# Binder substitutions against RNA polymerase sigma factor sigV

The target was RNA polymerase sigma factor sigV from Oscillospiraceae.

Target sequence: MSLDFTASVRRAQAGDAGAFAELYSLVYKDLYRIALLNLNNQHDASDVVSDTVLEAYTSISKLRDEKAFKAWIIKILTVKIKNKRKEYKEINNFREDVDDLSDAEEAAVSKEIDFGSIEVMEGFKQLSEEERMVLSLSVVSGYKSEEIARMFGTNANTVRSKVARAKARLKQLLT

Starting minibinder: MTDREIARRLREIGEERGGLTPREILERLKRYTIAFARENGESEEMIEQIEDIFDLLIEKVDRAE

Folding the sequences together gives this model.
């Protein structure tokens, strides 16, 4: 039995909760991994993923290109991540980093994300917000720089340079 | 998005789907998603993460009522 991604999107657009759950089951790892790498806080990562799920479920009837489901839901996630960061600034009155995961939480997350070490997660925390975003999309979801550029409405060469710079910086931090 | 806005959106969908409450919708989504994840052989750690995500949504809906 083959899964027709387009057919599942059409059923979900018609309100089939099972079809939506099937679609979500194909992407939830990517959503959580991207959120965690960008926010470095397990509770906040779960919070933005939950908001993403709700937005996607209530808005999937508006998705015009059924083939674009994954890019579409990831785009929603990136907006929720930005909004979460804005909330931190407003709540804390000062720009502060979000509280870091404990060592035990970092070990568990590293196994889930399959980055291979706590050192990689620690290096990710030293990247800028933009570097974390483009790198997480590249390494977690396998998006090419052209796809990331289309997602954000920007130049592919610019994204390519940012991904390469973020990778080089991460590699430097690991040596 | 506020907890009340979340509940309102789900209530509108539930009215179109036979009068389901927001909580009932989320419980269905939770059950279906976990079933697919188990069928795919996902770890218990991943199942717990999925549960946490839906439990956060359910808490938001319960708080709005």
């Amino acid at each position: 039995m083959s899964l027709d991604f387009t057919a599942s999107v059409r059923r979900a657009q018609a309100g089939d909760a099972g079809a939506f759950a099937e679609l979500y089951s194909l992407v939830y790892k990517d959503l959580y991994r991207i959120a965690l790498l960008n926010l470095n806080n397990q509770h906040d990562a779960s919070d933005v993923v939950s908001d993403t799920v709700l937005e996607a479920y209530t808005s999937i009837s508006k998705l015009r290109d059924e083939k674009a489901f994954k890019a579409w839901i990831i785009k929603i996630l990136t907006v929720k991540i930005k909004n979460k960061r804005k909330e931190y600034k407003e709540i804390n009155n000062f720009r502060e980093d979000v509280d870091d995961l404990s060592d035990a939480e970092e070990a568990a997350v590293s196994k889930e994300i399959d980055f291979g070490s706590i050192e990689v997660m620690e290096g990710f925390k030293q990247l800028s917000e933009e570097e974390r975003m483009v790198l997480s999309l590249s390494v977690v979801s396998g998006y090419k720089s052209e796809e990331i550029a289309r997602m954000f409405g920007t130049n592919a060469n610019t994204v390519r340079s940012k991904v390469a710079r973020a990778k080089a910086r991460l590699k430097q931090l690991l040596t | 998005m506020t907890d009340r806005e979340i509940a309102r959106r789900l209530r509108e969908i539930g009215e179109e789907r036979g009068g389901l409450t927001p909580r009932e919708i989320l419980e269905r989504l939770k059950r279906y998603t976990i079933a697919f994840a188990r069928e795919n052989g996902e770890s218990e750690e991943m199942i717990e993460q999925i549960e946490d995500i839906f439990d956060l949504l359910i808490e938001k809906v319960d708080r709005a009522e």

All structures and outcomes here were computed, and no affinity was measured.

## R to K at position 9 and Q to L at position 49

Following these substitutions, the complex showed improved predicted binding, and this design became the current lead. Binder K9 still rested on target T58 but lost arginine's hydrogen bond to it and salt bridge to E55. In binder helix 3, L49 touched target Y28 as well as Y32. A nonpolar side chain against these rings plausibly outweighed the losses, though neither substitution was tested alone.

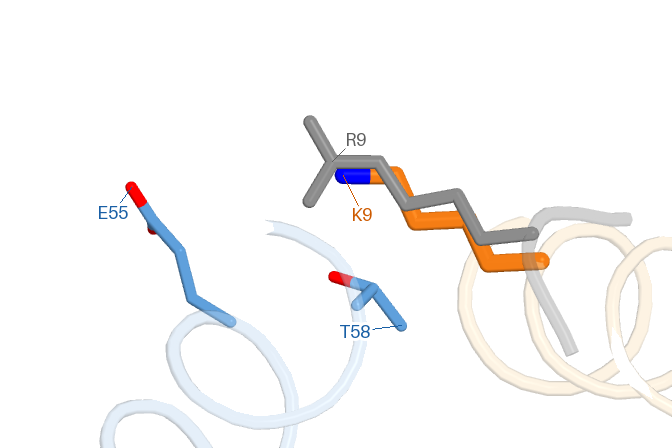
R to K at position 9 near target E55 and T58, with the old side chain gray, the new one orange and target residues blue. In every panel, a dashed line is a polar contact in that particular model; some don't hold up in repeat predictions, and the text doesn't count them.

## F to W at position 36 and E to N at position 42

What this pair did was sharply reduce predicted binding. In binder helix 2, W36 stayed against target A21 and E22 and added a hydrogen bond to the G18 backbone. Binder loop residue N42 kept a hydrogen bond to target Y28 but lost the K29 salt bridge. The larger ring, the missing charge or both may have been responsible.

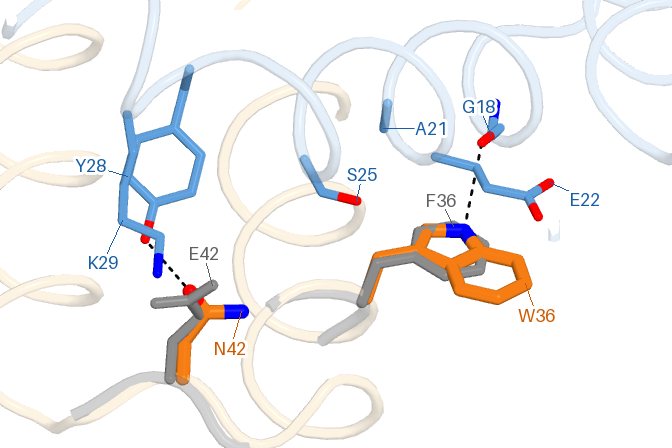
F to W at position 36 and E to N at position 42, with target G18, A21, E22, Y28 and K29.

## I to L at position 25 and K to G at position 60

The predicted binding outlook was strongly negative. Binder L25 only grazed target Y57, where isoleucine had packed. Glycine at 60 removed salt bridges to target D47 and D51 and may also have loosened binder helix 3.

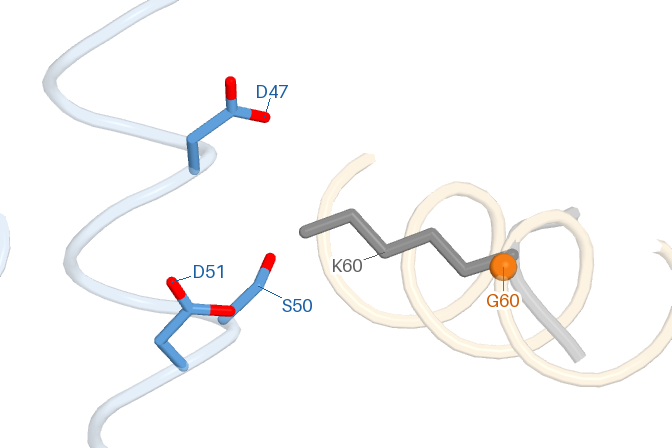
K to G at position 60, with target D47, S50 and D51.

## R to Q at position 17 and E to Q at position 42

In a word, predicted binding was worse. Binder loop residue Q17 kept a hydrogen bond to the target G15 backbone but lost arginine's packing there and its hydrogen bond to Y57. Binder Q42 still bonded to target Y28 but could not form the K29 salt bridge. Either loss could have mattered.

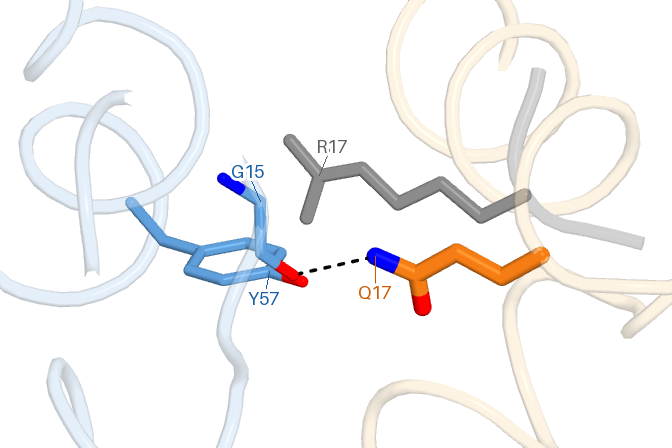
R to Q at position 17, with target G15 and Y57.

## D to H at position 52 and L to M at position 56

Once these substitutions were made, predicted recognition of the target improved, and the design became the current lead. In binder helix 3, M56 spanned target H43, S46 and D47, whereas leucine had reached only S46. Binder H52 brushed target S46, where aspartate had made no lasting contact. Methionine's reach may have helped, as may removing an acid near an acidic surface.

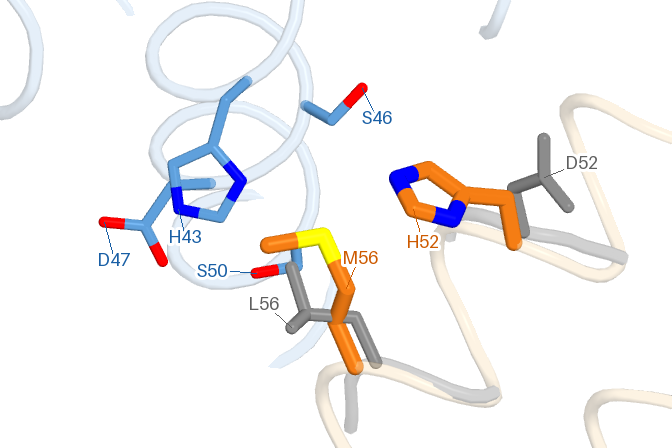
L to M at position 56 and D to H at position 52, with target H43, S46, D47 and S50.

## R to N at position 17 and H to E at position 52

With these in place, predicted binding fell steeply. Binder N17, apparently too short, lost the hydrogen bonds to target G15 and Y57. Binder E52 skimmed target S46 as histidine had, but returned a negative charge to that region.

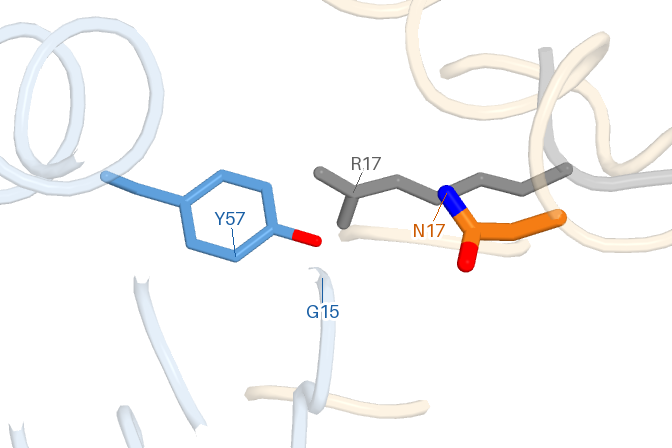
R to N at position 17, with target G15 and Y57.

## I to T at position 50 and L to E at position 57

Following this pair, the complex showed greatly impaired predicted binding. In binder helix 3, T50 touched target Y24 rather than Y28. Binder E57 retained leucine's contacts with target S50 and L54 and added hydrogen bonds, but brought a negative charge close to D47 and D51. Repulsion probably contributed.

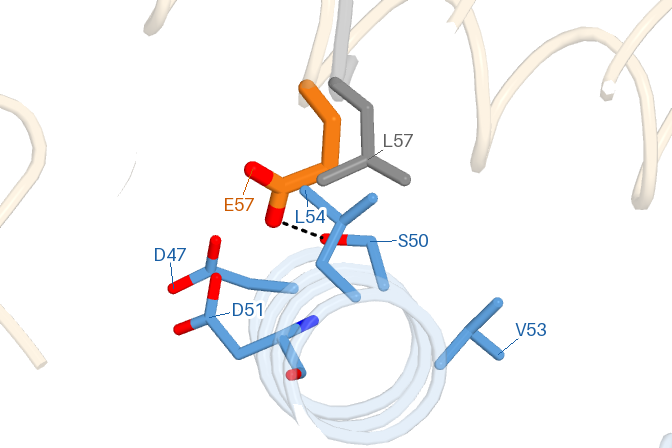
L to E at position 57, with target D47, S50, D51 and L54.

## Y to F at position 32 and M to L at position 46

These substitutions reduced predicted binding. Binder F32 added target A21 to tyrosine's contacts with A17 and G18. Binder L46 kept methionine's contact with target E112 and gained I113, but left Y28 and K29, which may have been the greater cost.

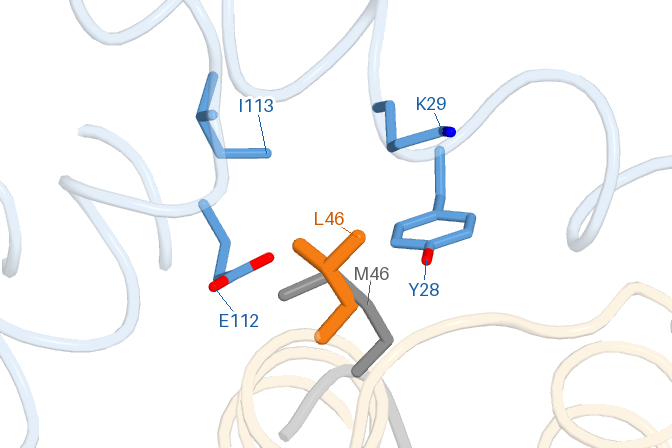
M to L at position 46, with target Y28, K29, E112 and I113.

## F to S at position 36 and R to P at position 63

The predicted binding outlook was negative. Binder S36 still touched target E22 but no longer covered A21. Neither residue at binder position 63 made lasting target contact, although proline could have disturbed the end of helix 3.

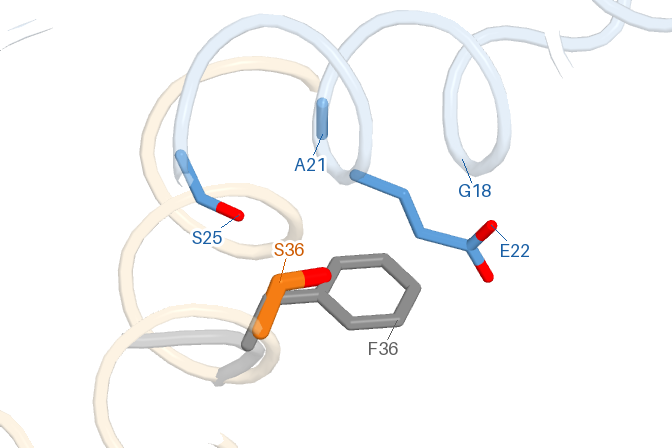
F to S at position 36, with target G18, A21, E22 and S25.

## R to E at position 17 and I to V at position 53

Summed up in a word, the prediction was worse. Binder E17 lost the hydrogen bonds to target G15 and Y57, while V53 kept isoleucine's contacts with target S46, V49 and S50. Replacing binder R17 had again accompanied a decline, suggesting that its long, hydrogen-donating side chain mattered.

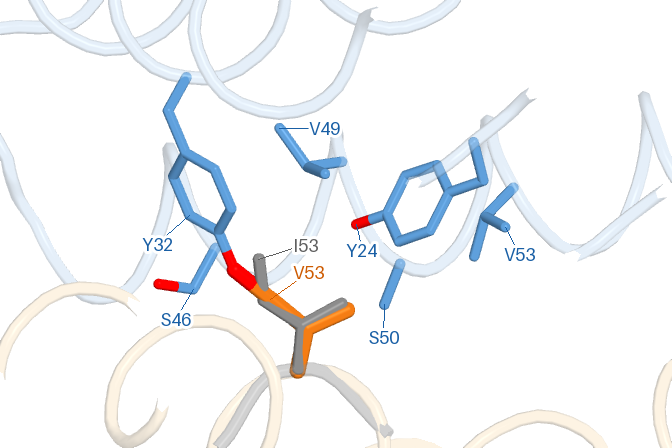
I to V at position 53, with target S46, V49 and S50.

## K to A at position 9 and L to Q at position 57

When these substitutions were made, predicted recognition deteriorated. Binder A9 still touched target T58. Binder Q57 kept the contacts with target S50 and L54 and added a hydrogen bond to the S50 backbone. Even uncharged, a polar group may have been a poor match for target L54.

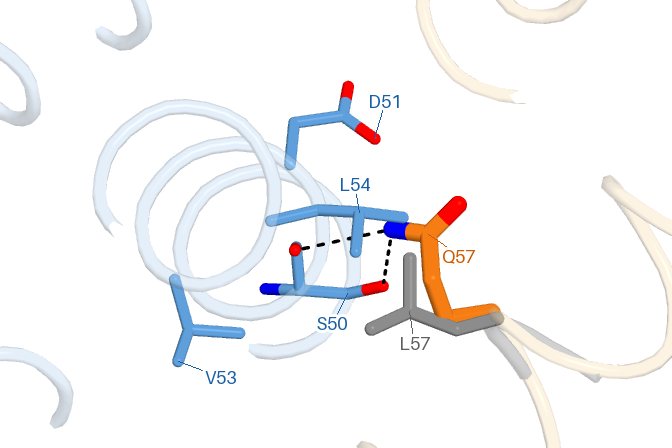
L to Q at position 57, with target S50, D51, V53 and L54.

## Y to M at position 32 and M to E at position 46

With this pair in place, predicted binding stayed about level, and the current lead was retained. Binder M32 covered target A17 and G18 as tyrosine had. Binder E46 exchanged packing against target Y28 and E112 for a salt bridge to K29. The effects may have been small or offsetting.

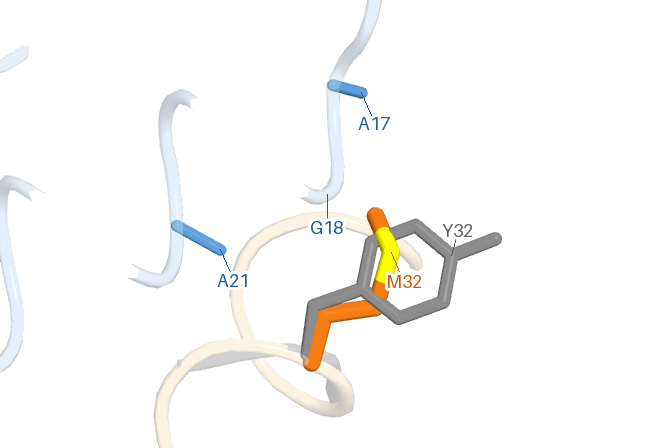
Y to M at position 32, with target A17, G18 and A21.

## M to E at position 46 and L to A at position 57

Following these substitutions, the complex showed improved predicted binding, and this design became the current lead. Binder E46 again formed a salt bridge with target K29. Binder A57 gave up target S50 but stayed against L54, offering a small nonpolar surface where glutamate and glutamine had introduced polar groups. The binder's N-terminal end also shifted, with M1 and I6 gaining target E55 as M1 and L10 left L54. Since E46 had appeared in a neutral design, alanine may have contributed, but it was not isolated.

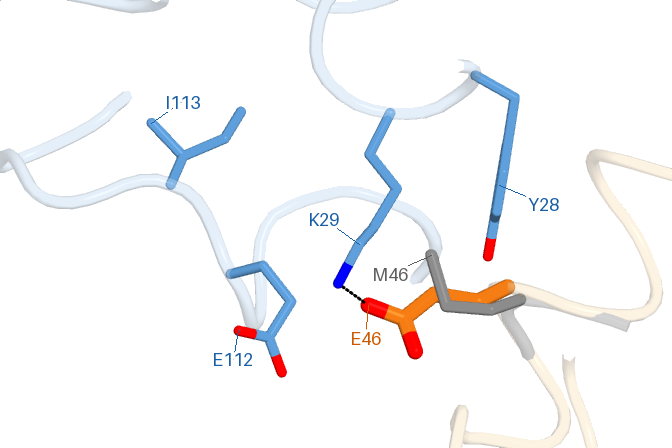
M to E at position 46, with target Y28, K29, E112 and I113.

## E to K at position 42 and E to D at position 46

This pair left predicted binding essentially as it was. Binder K42 lost the hydrogen bond to target Y28 and the salt bridge to K29. Binder D46 kept its own K29 bridge and added packing against target Y28, suggesting that one acid here could suffice.

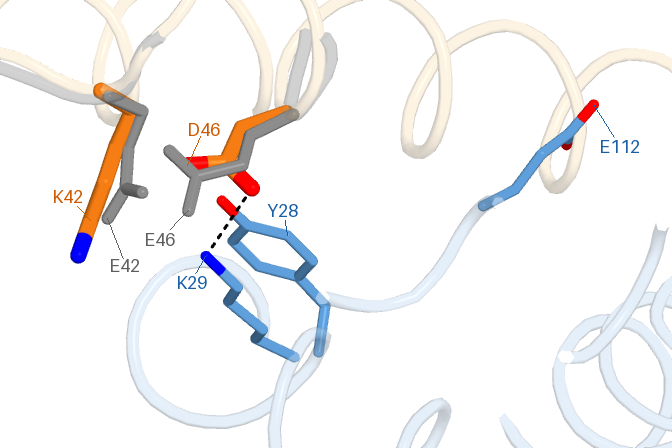
E to D at position 46 and E to K at position 42, with target Y28, K29 and E112.

## L to Q at position 29 and F to Y at position 54

The predicted binding outlook was roughly neutral. In binder helix 2, Q29 traded packing against target A17 and F20 for backbone hydrogen bonds to A17 and A21, which perhaps compensated, and stayed against Y57. Binder Y54 preserved phenylalanine's contacts with target Y24 and V53.

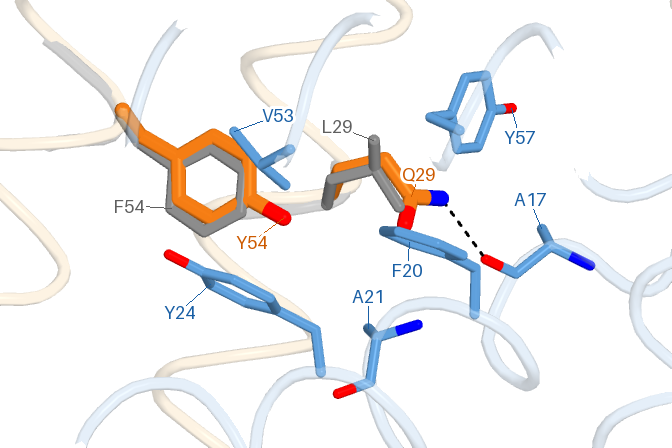
L to Q at position 29 and F to Y at position 54, with target A17, F20, A21, Y24, V53 and Y57.

## I to L at position 6 and E to Q at position 46

In a word, the prediction was neutral. In binder helix 1, L6 kept target L54 and E55 but lost T58. Binder Q46 lay against target K29 without a salt bridge, perhaps tolerably because binder E42 remained.

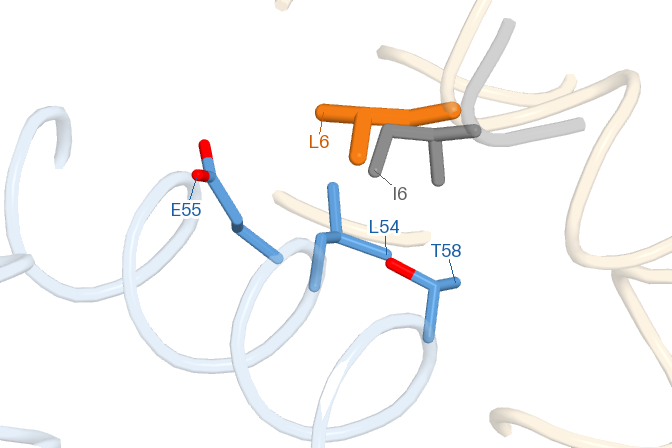
I to L at position 6, with target L54, E55 and T58.

## L to F at position 26 and N to Y at position 40

With these substitutions made, predicted recognition continued largely unaltered. Binder F26 extended leucine's contact with target L54 to V53 and Y57. Binder Y40 bonded to target E22 and packed against target L26, where asparagine had only grazed S25 and L26. Losses elsewhere, including the hydrogen bond from binder E42 to target Y28, may have cancelled these gains.

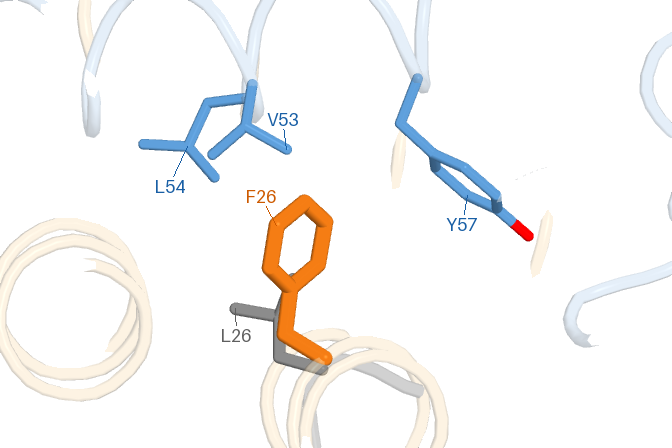
L to F at position 26, with target V53, L54 and Y57.

## The final design and what the predictions favored

The best design carried K9, E46, L49, H52, M56 and A57. Its predicted binding was far better than the starting design's, with a confidently modelled interface.

Final sequence: MTDREIARKLREIGEERGGLTPREILERLKRYTIAFARENGESEEEIELIEHIFDMAIEKVDRAE

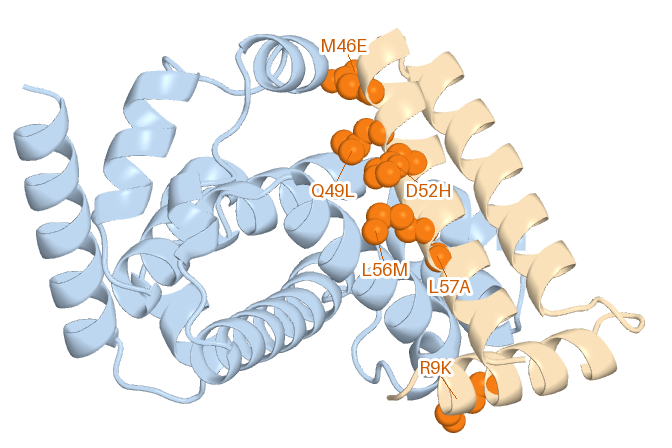
The final complex, with the target pale blue, the binder pale orange and side chains that differ from the start as orange spheres.

The predictions favored a largely nonpolar central interface, although paired substitutions left individual preferences uncertain. Binder I6, L10, I13, I25 and L29 together covered target L54, Y57 and T58. Binder F36 lay against target A21 and E22, and designs with either tryptophan or serine there fared worse. Along binder helix 3, the favored residues were hydrophobic L49 and I50 at target Y28, I53 at V49, an aromatic ring at 54 against Y24, flexible M56 by H43, and small A57 against L54.

Around that surface, the predictions favored binder R17 at the target G15 backbone, binder K60 at target D47 and D51, and at least one acid at binder position 42 or 46 facing target K29. They argued against replacing binder R17 or K60, against acids at 52 or 57, and against glutamine at 57. Extra hydrogen bonds or wider packing did not reliably improve predicted binding.